# Shaping a nanobody against a ribbon-helix-helix protein

The target, a ribbon-helix-helix domain-containing protein from Rhodospirillales: MSGHAGQVMQIRNVKINGRRTSIRLEPTLWDAIEDICRREGLGLDDLCNRVAAERPASNFTSSLRCWVVDYYRGTLAAA

The starting nanobody: DVQLQASGGGSVQAGGSLRLSCVASQNIDSFLSLGWYRQVPGSQRERVALIGSDGTQYAGSVEGRFTISRDNAKNSIYLQMNNLKPEDSAVYYCRAFSSRPYWGQGTQVTVSS

Structure prediction before any mutation:
């Protein structure tokens, strides 16, 4: 988390629907995604494929960010 | 909407075994993770076992004694609990996760010494 010099995006390659896709996200979001993967026992590709399938929006990165927020809201709301 | 029905709880003496079952209303292949959790009154639910795409995980307190498994043809997940101890007494809940968690109603396990 080095937000002092502004946004330092991190790029990771994932395979979505059999195609390599570069995803650019803030380090804090990658930390959250890694946390979700650890909590749910998921690989990154599988998580991203589910997000793409459930939210076929034109901007995958936006769908992924929203999915991450919804995950934490959903796990807090579902006691 | 996803419905989960847990069963198989009961009373058993320490050292005994129980097998919990959970039947889903939808194909369990559609979930990202499947798991069993347990709760004693006044405490938070704790994860006992989890099947995810990256493998199977167990709480340290049950490792080597409990086994989670699945049968896709029966839309079911199971928890085989061996060498049960009084501290395993709890309500056990199955959980399925895709974009949000879905919980079963729970089944009581009581282990007496």
């Amino acid at each position: 988390m080095s937000g002092h010099a502004g946004q330092v995006m991190q790029i990771r390659n994932v395979k979505i629907n059999g195609r390599r896709t570069s995803i650019r996200l803030e380090p804090t979001l990658w930390d959250a995604i890694e946390d979700i993967c650890r909590r749910e026992g998921l690989g990154l590709d599988d998580l991203c494929n589910r997000v793409a399938a459930e939210r076929p929006a034109s901007n995958f990165t936006s769908s992924l960010r929203c999915w991450v927020v919804d995950y934490y809201r959903g796990t807090l709301a579902a006691a | 909407d996803v419905q989960l029905q847990a069963s198989g709880g009961g009373s058993v003496q320490a050292g005994g075994s129980l097998r919990l079952s959970c039947v889903a209303s939808q194909n369990i292949d559609s979930f990202l993770s499947l798991g069993w959790y347990r709760q004693v009154p006044g405490s938070q639910r704790e994860r006992v076992a989890l099947i995810g795409s990256d493998g199977t995980q167990y709480a340290g307190s049950v490792e080597g004694r409990f086994t989670i498994s699945r049968d896709n043809a029966k839309n079911s997940i199971y928890l085989q609990m061996n060498n049960l101890k009084p501290e395993d007494s709890a309500v056990y809940y199955c959980r399925a996760f895709s974009s949000r968690p879905y919980w079963g109603q729970g089944t009581q396990v009581t282990v007496s010494s």

The site is largely helical. The binder's Ser33 and Arg95 engage the target's Glu40, CDR1 lies against the target's Arg50, and CDR2 follows the target's Gly41–Leu42–Gly43 loop. Numbering is sequential along each chain, not by an antibody scheme. All structures and outcomes here are computed, not measured.

Substitutions are always in the binder. Each candidate is compared with the working design, the best so far.

## Around the target's Glu40 and Arg50

Q: Phe31 grazes the target's Arg50, and Phe97 packs against its Glu40, Trp67 and Tyr71. Do Phe31Leu and Phe97Met leave the target more firmly bound?

A: No, less firmly, the prediction says. No reliable pose emerges, so contacts cannot tell us which substitution is responsible.

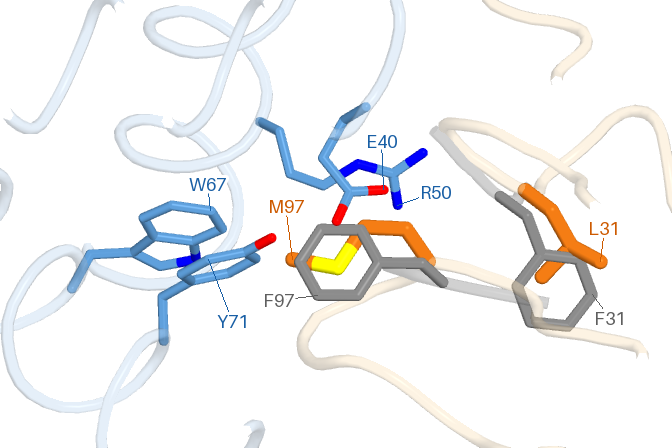
Phe31Leu and Phe97Met near the target's Glu40, Arg50, Trp67 and Tyr71, with old side chains gray, new ones orange and target residues blue. Here and below, any dashes link polar atoms that lie close in one sampled model; only those that persist from model to model count as bonds in the text.

Q: Leu32 rests on the target's Leu42 and Arg50, Ser53 hydrogen-bonds to its Gly41, Gly43 and Asp46, and Ser33 and Arg95 hold its Glu40. Are Leu32Phe, Ser33Gly, Ser53Ala and Arg95Gln together deleterious?

A: Yes, severely so in the prediction, which finds no trustworthy pose. Removing hydroxyls and a positive charge plausibly strips the target's acidic residues of their partners.

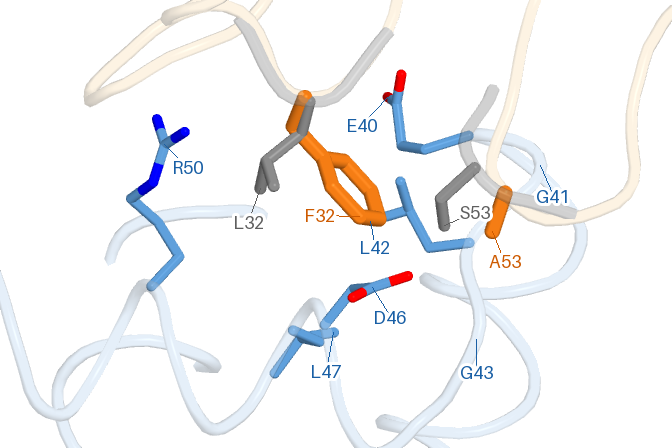
Leu32Phe and Ser53Ala, overlaid on the earlier pose, near the target's Glu40, Leu42, Asp46 and Arg50.

## The target's Gly41 loop and Glu54

Q: Asp54 shares a backbone hydrogen bond with the target's Gly41 and touches its Leu42, while Ser99 brushes its Glu54 and Trp67. Do Asp54Tyr and Ser99Arg give better affinity?

A: No, predicted affinity is about equal, so neither is kept. Arg99 forms a salt bridge with the target's Glu54. Tyr54 packs on the target's Leu42 and Gly43 but loses the backbone bond, so gains and losses may cancel.

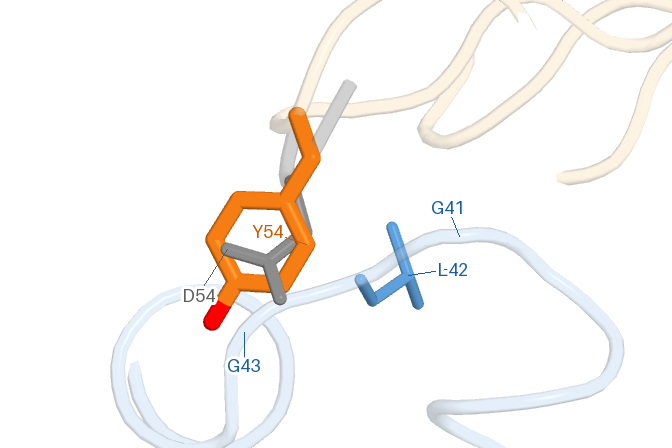
Asp54Tyr beside the target's Gly41, Leu42 and Gly43.

Q: Ser30 bonds through its backbone to the target's Arg50, and Ser99 still only skims the target. In which direction do Ser30Val and Ser99His push binding?

A: Nowhere; predicted binding stays put, as does the working design. Val30 keeps the backbone bond, which needs no particular side chain, and His99 finds no lasting partner.

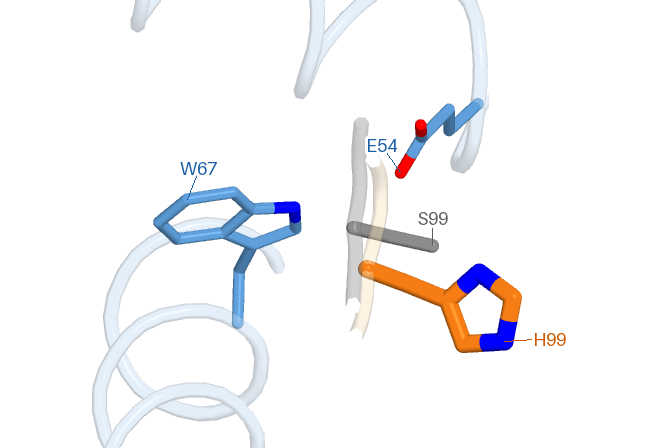
Ser99His near the target's Glu54 and Trp67.

Q: Return to Asp54, on the target's loop, and Ser99, at the edge of its Glu54 and Trp67. Do Asp54Leu and Ser99Gly make the hold firmer?

A: Yes, the modelled hold is firmer, and this becomes the working design. Leu54 keeps the backbone bond and packs along the target's Gly41, Leu42 and Gly43, while Gly99 just grazes its Trp67. Leucine probably suits this uncharged loop better than aspartate, though glycine may contribute.

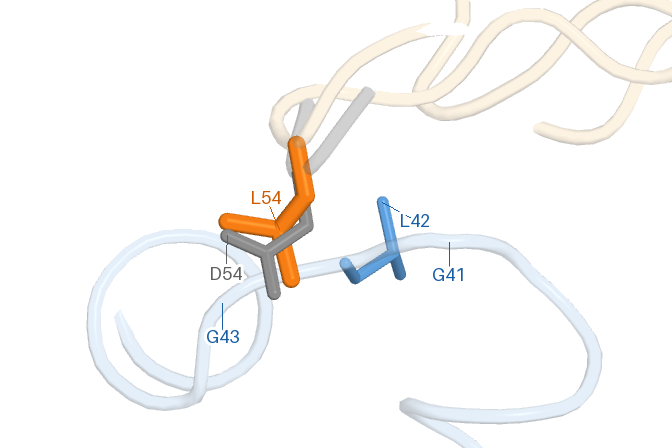
Asp54Leu beside the target's Gly41, Leu42 and Gly43.

## Around the target's Trp67

Q: Leu32 touches the target's Leu42 and Arg50, and Phe97 its Glu40, Trp67 and Tyr71. Are Leu32Phe and Phe97Leu deleterious?

A: No, they bring a large predicted advantage, and both carry forward. Phe32 additionally reaches the target's Leu47, Val51, Glu54 and Trp67, while Leu97 keeps phenylalanine's partners. The binder's Ser98 gains a hydrogen bond to the target's Glu54. The ring seems to fill a largely hydrophobic pocket, perhaps with room made by the smaller Leu97. Leu32Phe fared badly earlier, but in different company.

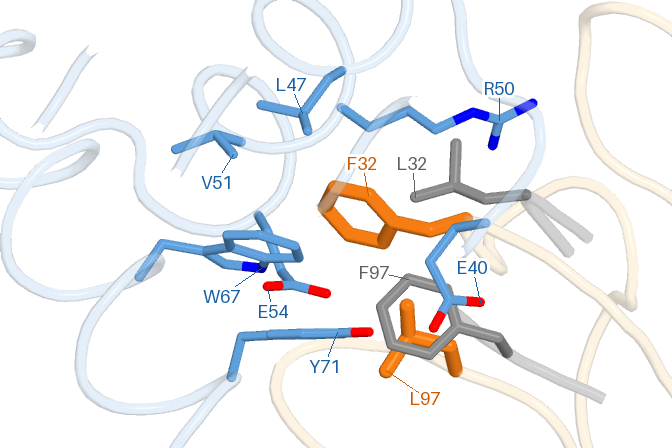
Leu32Phe and Phe97Leu among the target's Glu40, Leu47, Val51, Trp67 and Tyr71.

Q: Ile28 has no consistent contact, and Pro101 sits on the target's Gly74. Do Ile28Leu and Pro101Val improve affinity?

A: No, predicted affinity is poorer. Neither new residue stays in touch with the target, so the lost proline packing may be the cost.

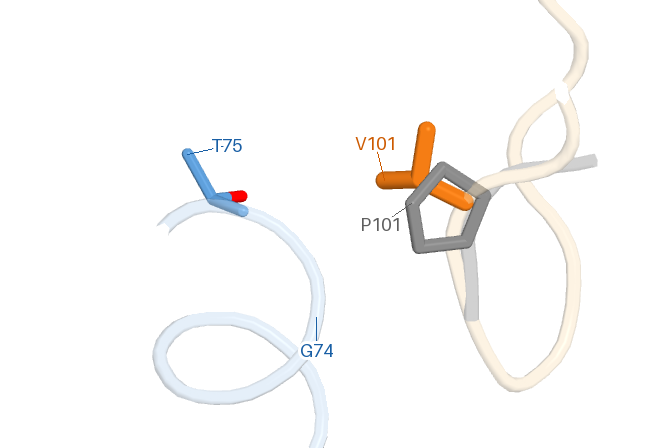
Pro101Val near the target's Gly74 and Thr75.

## CDR2 and the target's Glu40

Q: Leu50 packs against the target's Glu40, and Gly52 lies just within reach of its Glu40 and Gly41. Which way do Leu50Val and Gly52Tyr push binding?

A: Steeply downward in the prediction, with no dependable pose. Tyrosine may crowd the target's loop, and the shorter valine may lose packing.

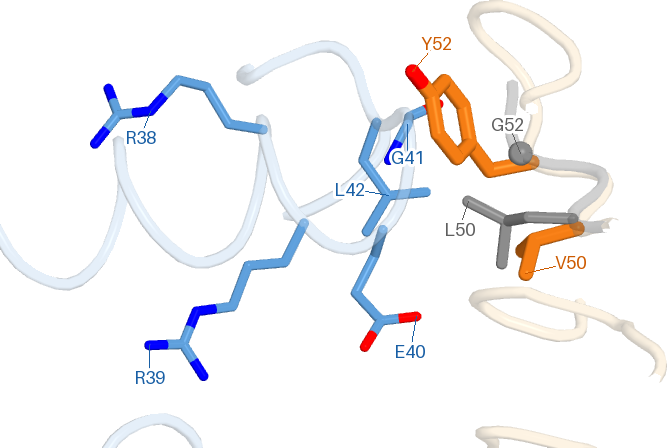
Leu50Val and Gly52Tyr, overlaid on the earlier pose, near the target's Glu40, Gly41 and Leu42.

## The pocket beside the target's Val51

Q: Phe32 occupies the pocket, and Gly99 now makes a backbone bond to the target's Glu54. Is the target held more firmly with Phe32Ile and Gly99Ser?

A: No, the modelled hold is much weaker. Ser99 keeps the backbone bond, but Ile32 misses the target's Leu47, Val51 and Glu54, and the binder's Ser98 loses its hydrogen bond. Isoleucine probably underfills the pocket.

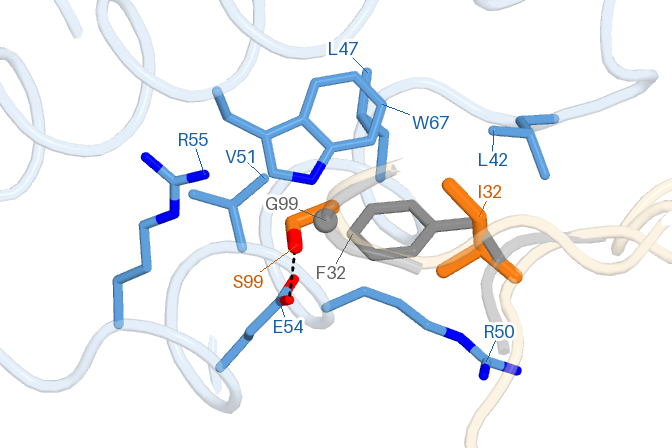
Phe32Ile and Gly99Ser near the target's Leu47, Val51, Glu54 and Trp67.

Q: Around Phe32 in its pocket, Asp29 bonds to the target's Arg50, Ser53 to its Gly41, Gly43 and Asp46, and Ser98 to its Glu54. Are Asp29Tyr, Phe32Trp, Ser53Tyr and Ser98His deleterious?

A: Yes, predicted binding suffers greatly. Trp32 reaches the same residues as phenylalanine, but Tyr29 and His98 disengage, and Tyr53 loses the bonds to the target's Gly43 and Asp46. Those losses could contribute, as could the bigger ring.

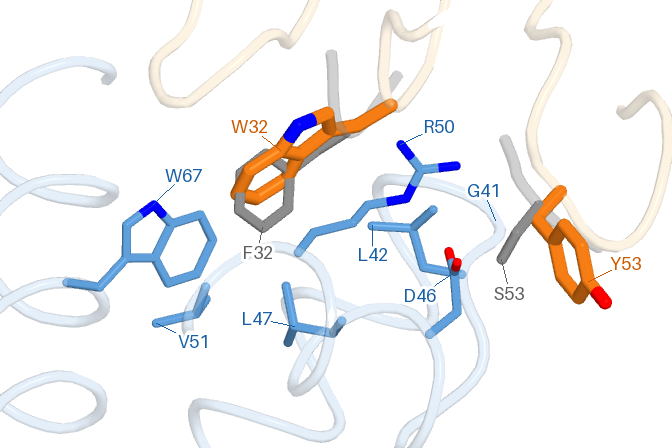
Phe32Trp and Ser53Tyr near the target's Gly41, Asp46, Leu47 and Trp67.

Q: Ser30 now only skims the target's Arg50, while Phe32 packs from its Leu42 across to its Trp67. Do Ser30Leu and Phe32Trp give better affinity?

A: No, predicted affinity is far poorer. Leu30 remains peripheral, and Trp32 even adds a hydrogen bond to the target's Glu54, so their own contacts do not explain the drop. However, the binder's Leu97 leaves the target's Tyr71 and its Ser53 stops packing on the target's Asp46, suggesting that tryptophan's bulk unsettles the fit.

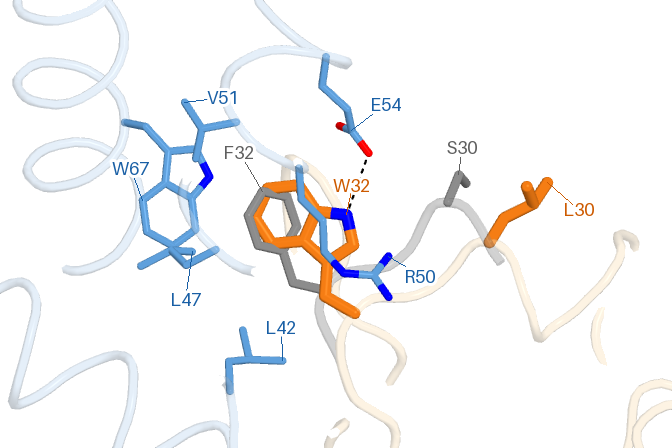
Ser30Leu and Phe32Trp near the target's Arg50, Val51, Glu54 and Trp67.

## The rim of the site

Q: Ser30 grazes the target's Arg50, Gly52 brushes its Glu40 and Gly41, Ser98 bonds to its Glu54, and Pro101 rests on its Gly74. In which direction do Ser30Arg, Gly52Ser, Ser98Gly and Pro101Val push binding?

A: Upward, by prediction, and all join the working design. Arg30 forms a salt bridge with the target's Glu54, and Ser52 bonds to the backbone of its Glu40 and Gly41, although the binder's Ser53 loses its bonds to that loop. Gly98 makes a backbone bond to the target's Trp67, and Val101 packs on its Tyr71 and Gly74. The binder's framework Arg45 and Trp103 also gain contacts.

No substitution can claim the credit alone. Val101 made no steady contact earlier, so glycine may let CDR3 settle differently.

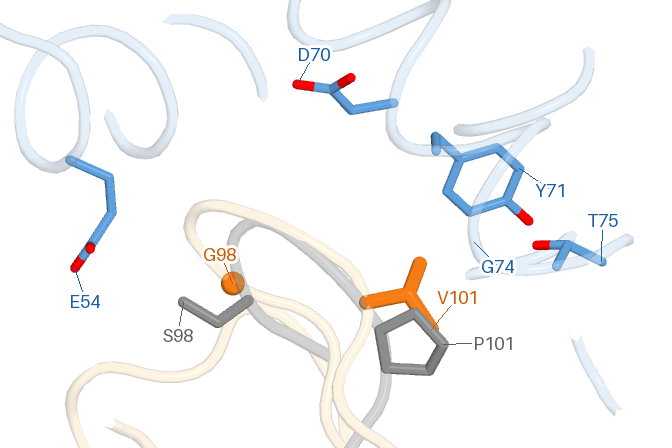
Ser98Gly and Pro101Val near the target's Glu54, Tyr71 and Gly74.

## Side chains facing the target's Glu40 and Leu42

Q: Leu50 and Leu97 both pack on the target's Glu40, and Leu97 also on its Trp67 and Tyr71. Do Leu50Asn and Leu97Lys tighten the hold?

A: No, it is predicted to be much looser, with no convincing pose. Lysine might seem a match for glutamate, but these positions probably need nonpolar packing.

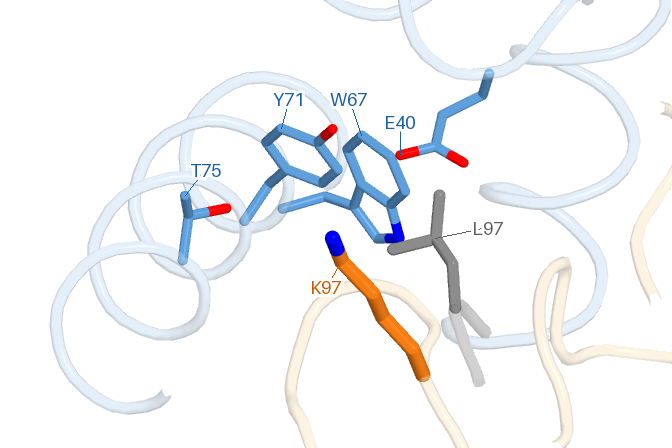
Leu97Lys near the target's Glu40, Trp67 and Tyr71.

Q: Phe32 sits in the pocket, and Ser52 bonds to the backbone of the target's Glu40 and Gly41. Are Phe32Asp and Ser52Arg deleterious?

A: Yes, heavily so in the model, and the binder shifts. Asp32 forms a salt bridge with the target's Arg50 but abandons most of the pocket, while Arg52 loses serine's hydrogen bonds. An ion pair apparently cannot repay these losses.

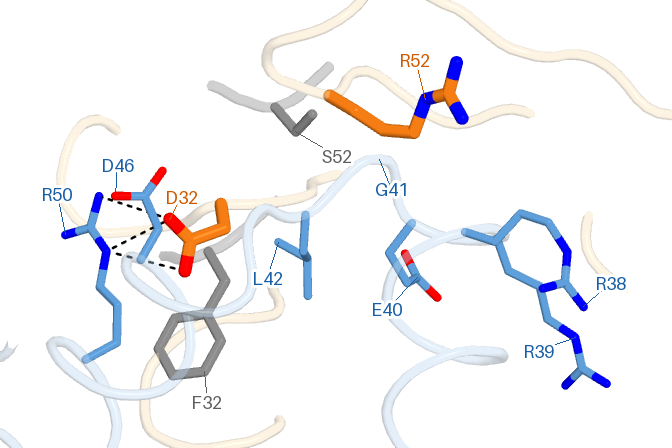
Phe32Asp and Ser52Arg near the target's Glu40, Gly41, Leu42 and Arg50.

Q: Phe31 has a backbone bond to the target's Arg50, Phe32 fills the pocket, and Leu50 and Ser52 meet the target's Glu40. Do Phe31Val, Phe32Glu, Leu50Arg and Ser52His improve affinity?

A: No, expected affinity is far poorer, and no credible pose appears. Burying charges and crowding the loop are plausible causes, but cannot be separated.

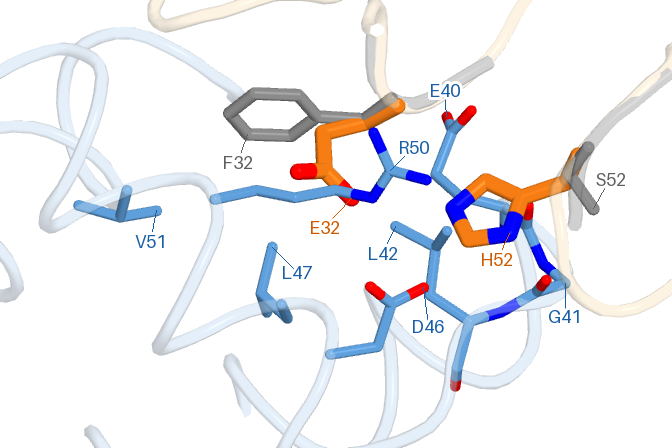
Phe32Glu and Ser52His, overlaid on the earlier pose, near the target's Glu40, Leu42, Arg50 and Val51.

## CDR3 and the target's Arg55

Q: Gly98 and Gly99 make backbone bonds to the target's Trp67 and Arg55, respectively. Which way do Gly98Val and Gly99Phe push binding?

A: Sharply downward, in the prediction. Phe99 packs on the target's Glu54 and Arg55, but both backbone bonds disappear, and the binder's Val101 leaves the target's Tyr71. Larger side chains may prevent the close approach that glycine allows.

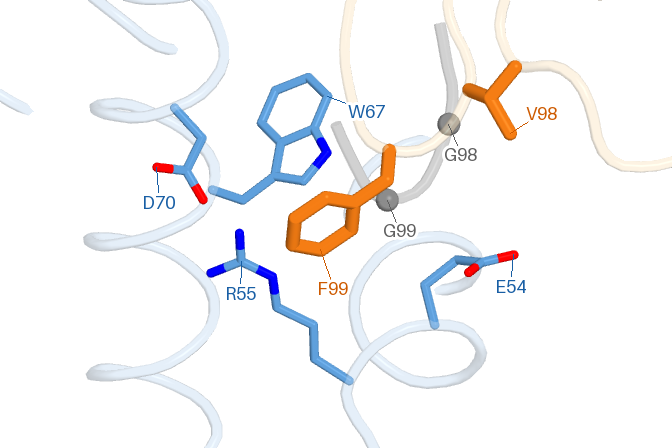
Gly98Val and Gly99Phe near the target's Glu54, Arg55 and Trp67.

## What the target wants

The best design carries Ser30Arg, Leu32Phe, Gly52Ser, Asp54Leu, Phe97Leu, Ser98Gly, Ser99Gly and Pro101Val. It has a confidently modelled interface and is predicted to bind far better than the start.

Its sequence: DVQLQASGGGSVQAGGSLRLSCVASQNIDRFFSLGWYRQVPGSQRERVALISSLGTQYAGSVEGRFTISRDNAKNSIYLQMNNLKPEDSAVYYCRALGGRVYWGQGTQVTVSS

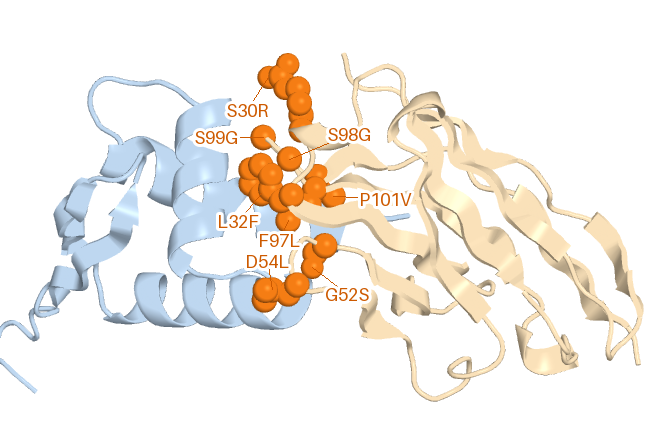
The final complex, with the target pale blue, the binder pale orange and side chains that differ from the start as orange spheres.

Because substitutions came in groups, each preference is an inference. The predictions favor phenylalanine at binder position 32, in the pocket by the target's Leu47, Val51 and Trp67, with leucines at 50, 54 and 97 and valine at 101 providing the surrounding packing. They favor Ser33 and Arg95 against the target's Glu40, Arg30 against its Glu54, small hydrogen-bonding serines at 52 and 53, and glycines at 98 and 99.

They disfavor smaller, larger or acidic replacements for Phe32, polar or charged residues at 50 and 97, and bulk at 52, 53 and 98. Above all, they discourage trading a well-filled pocket for a salt bridge.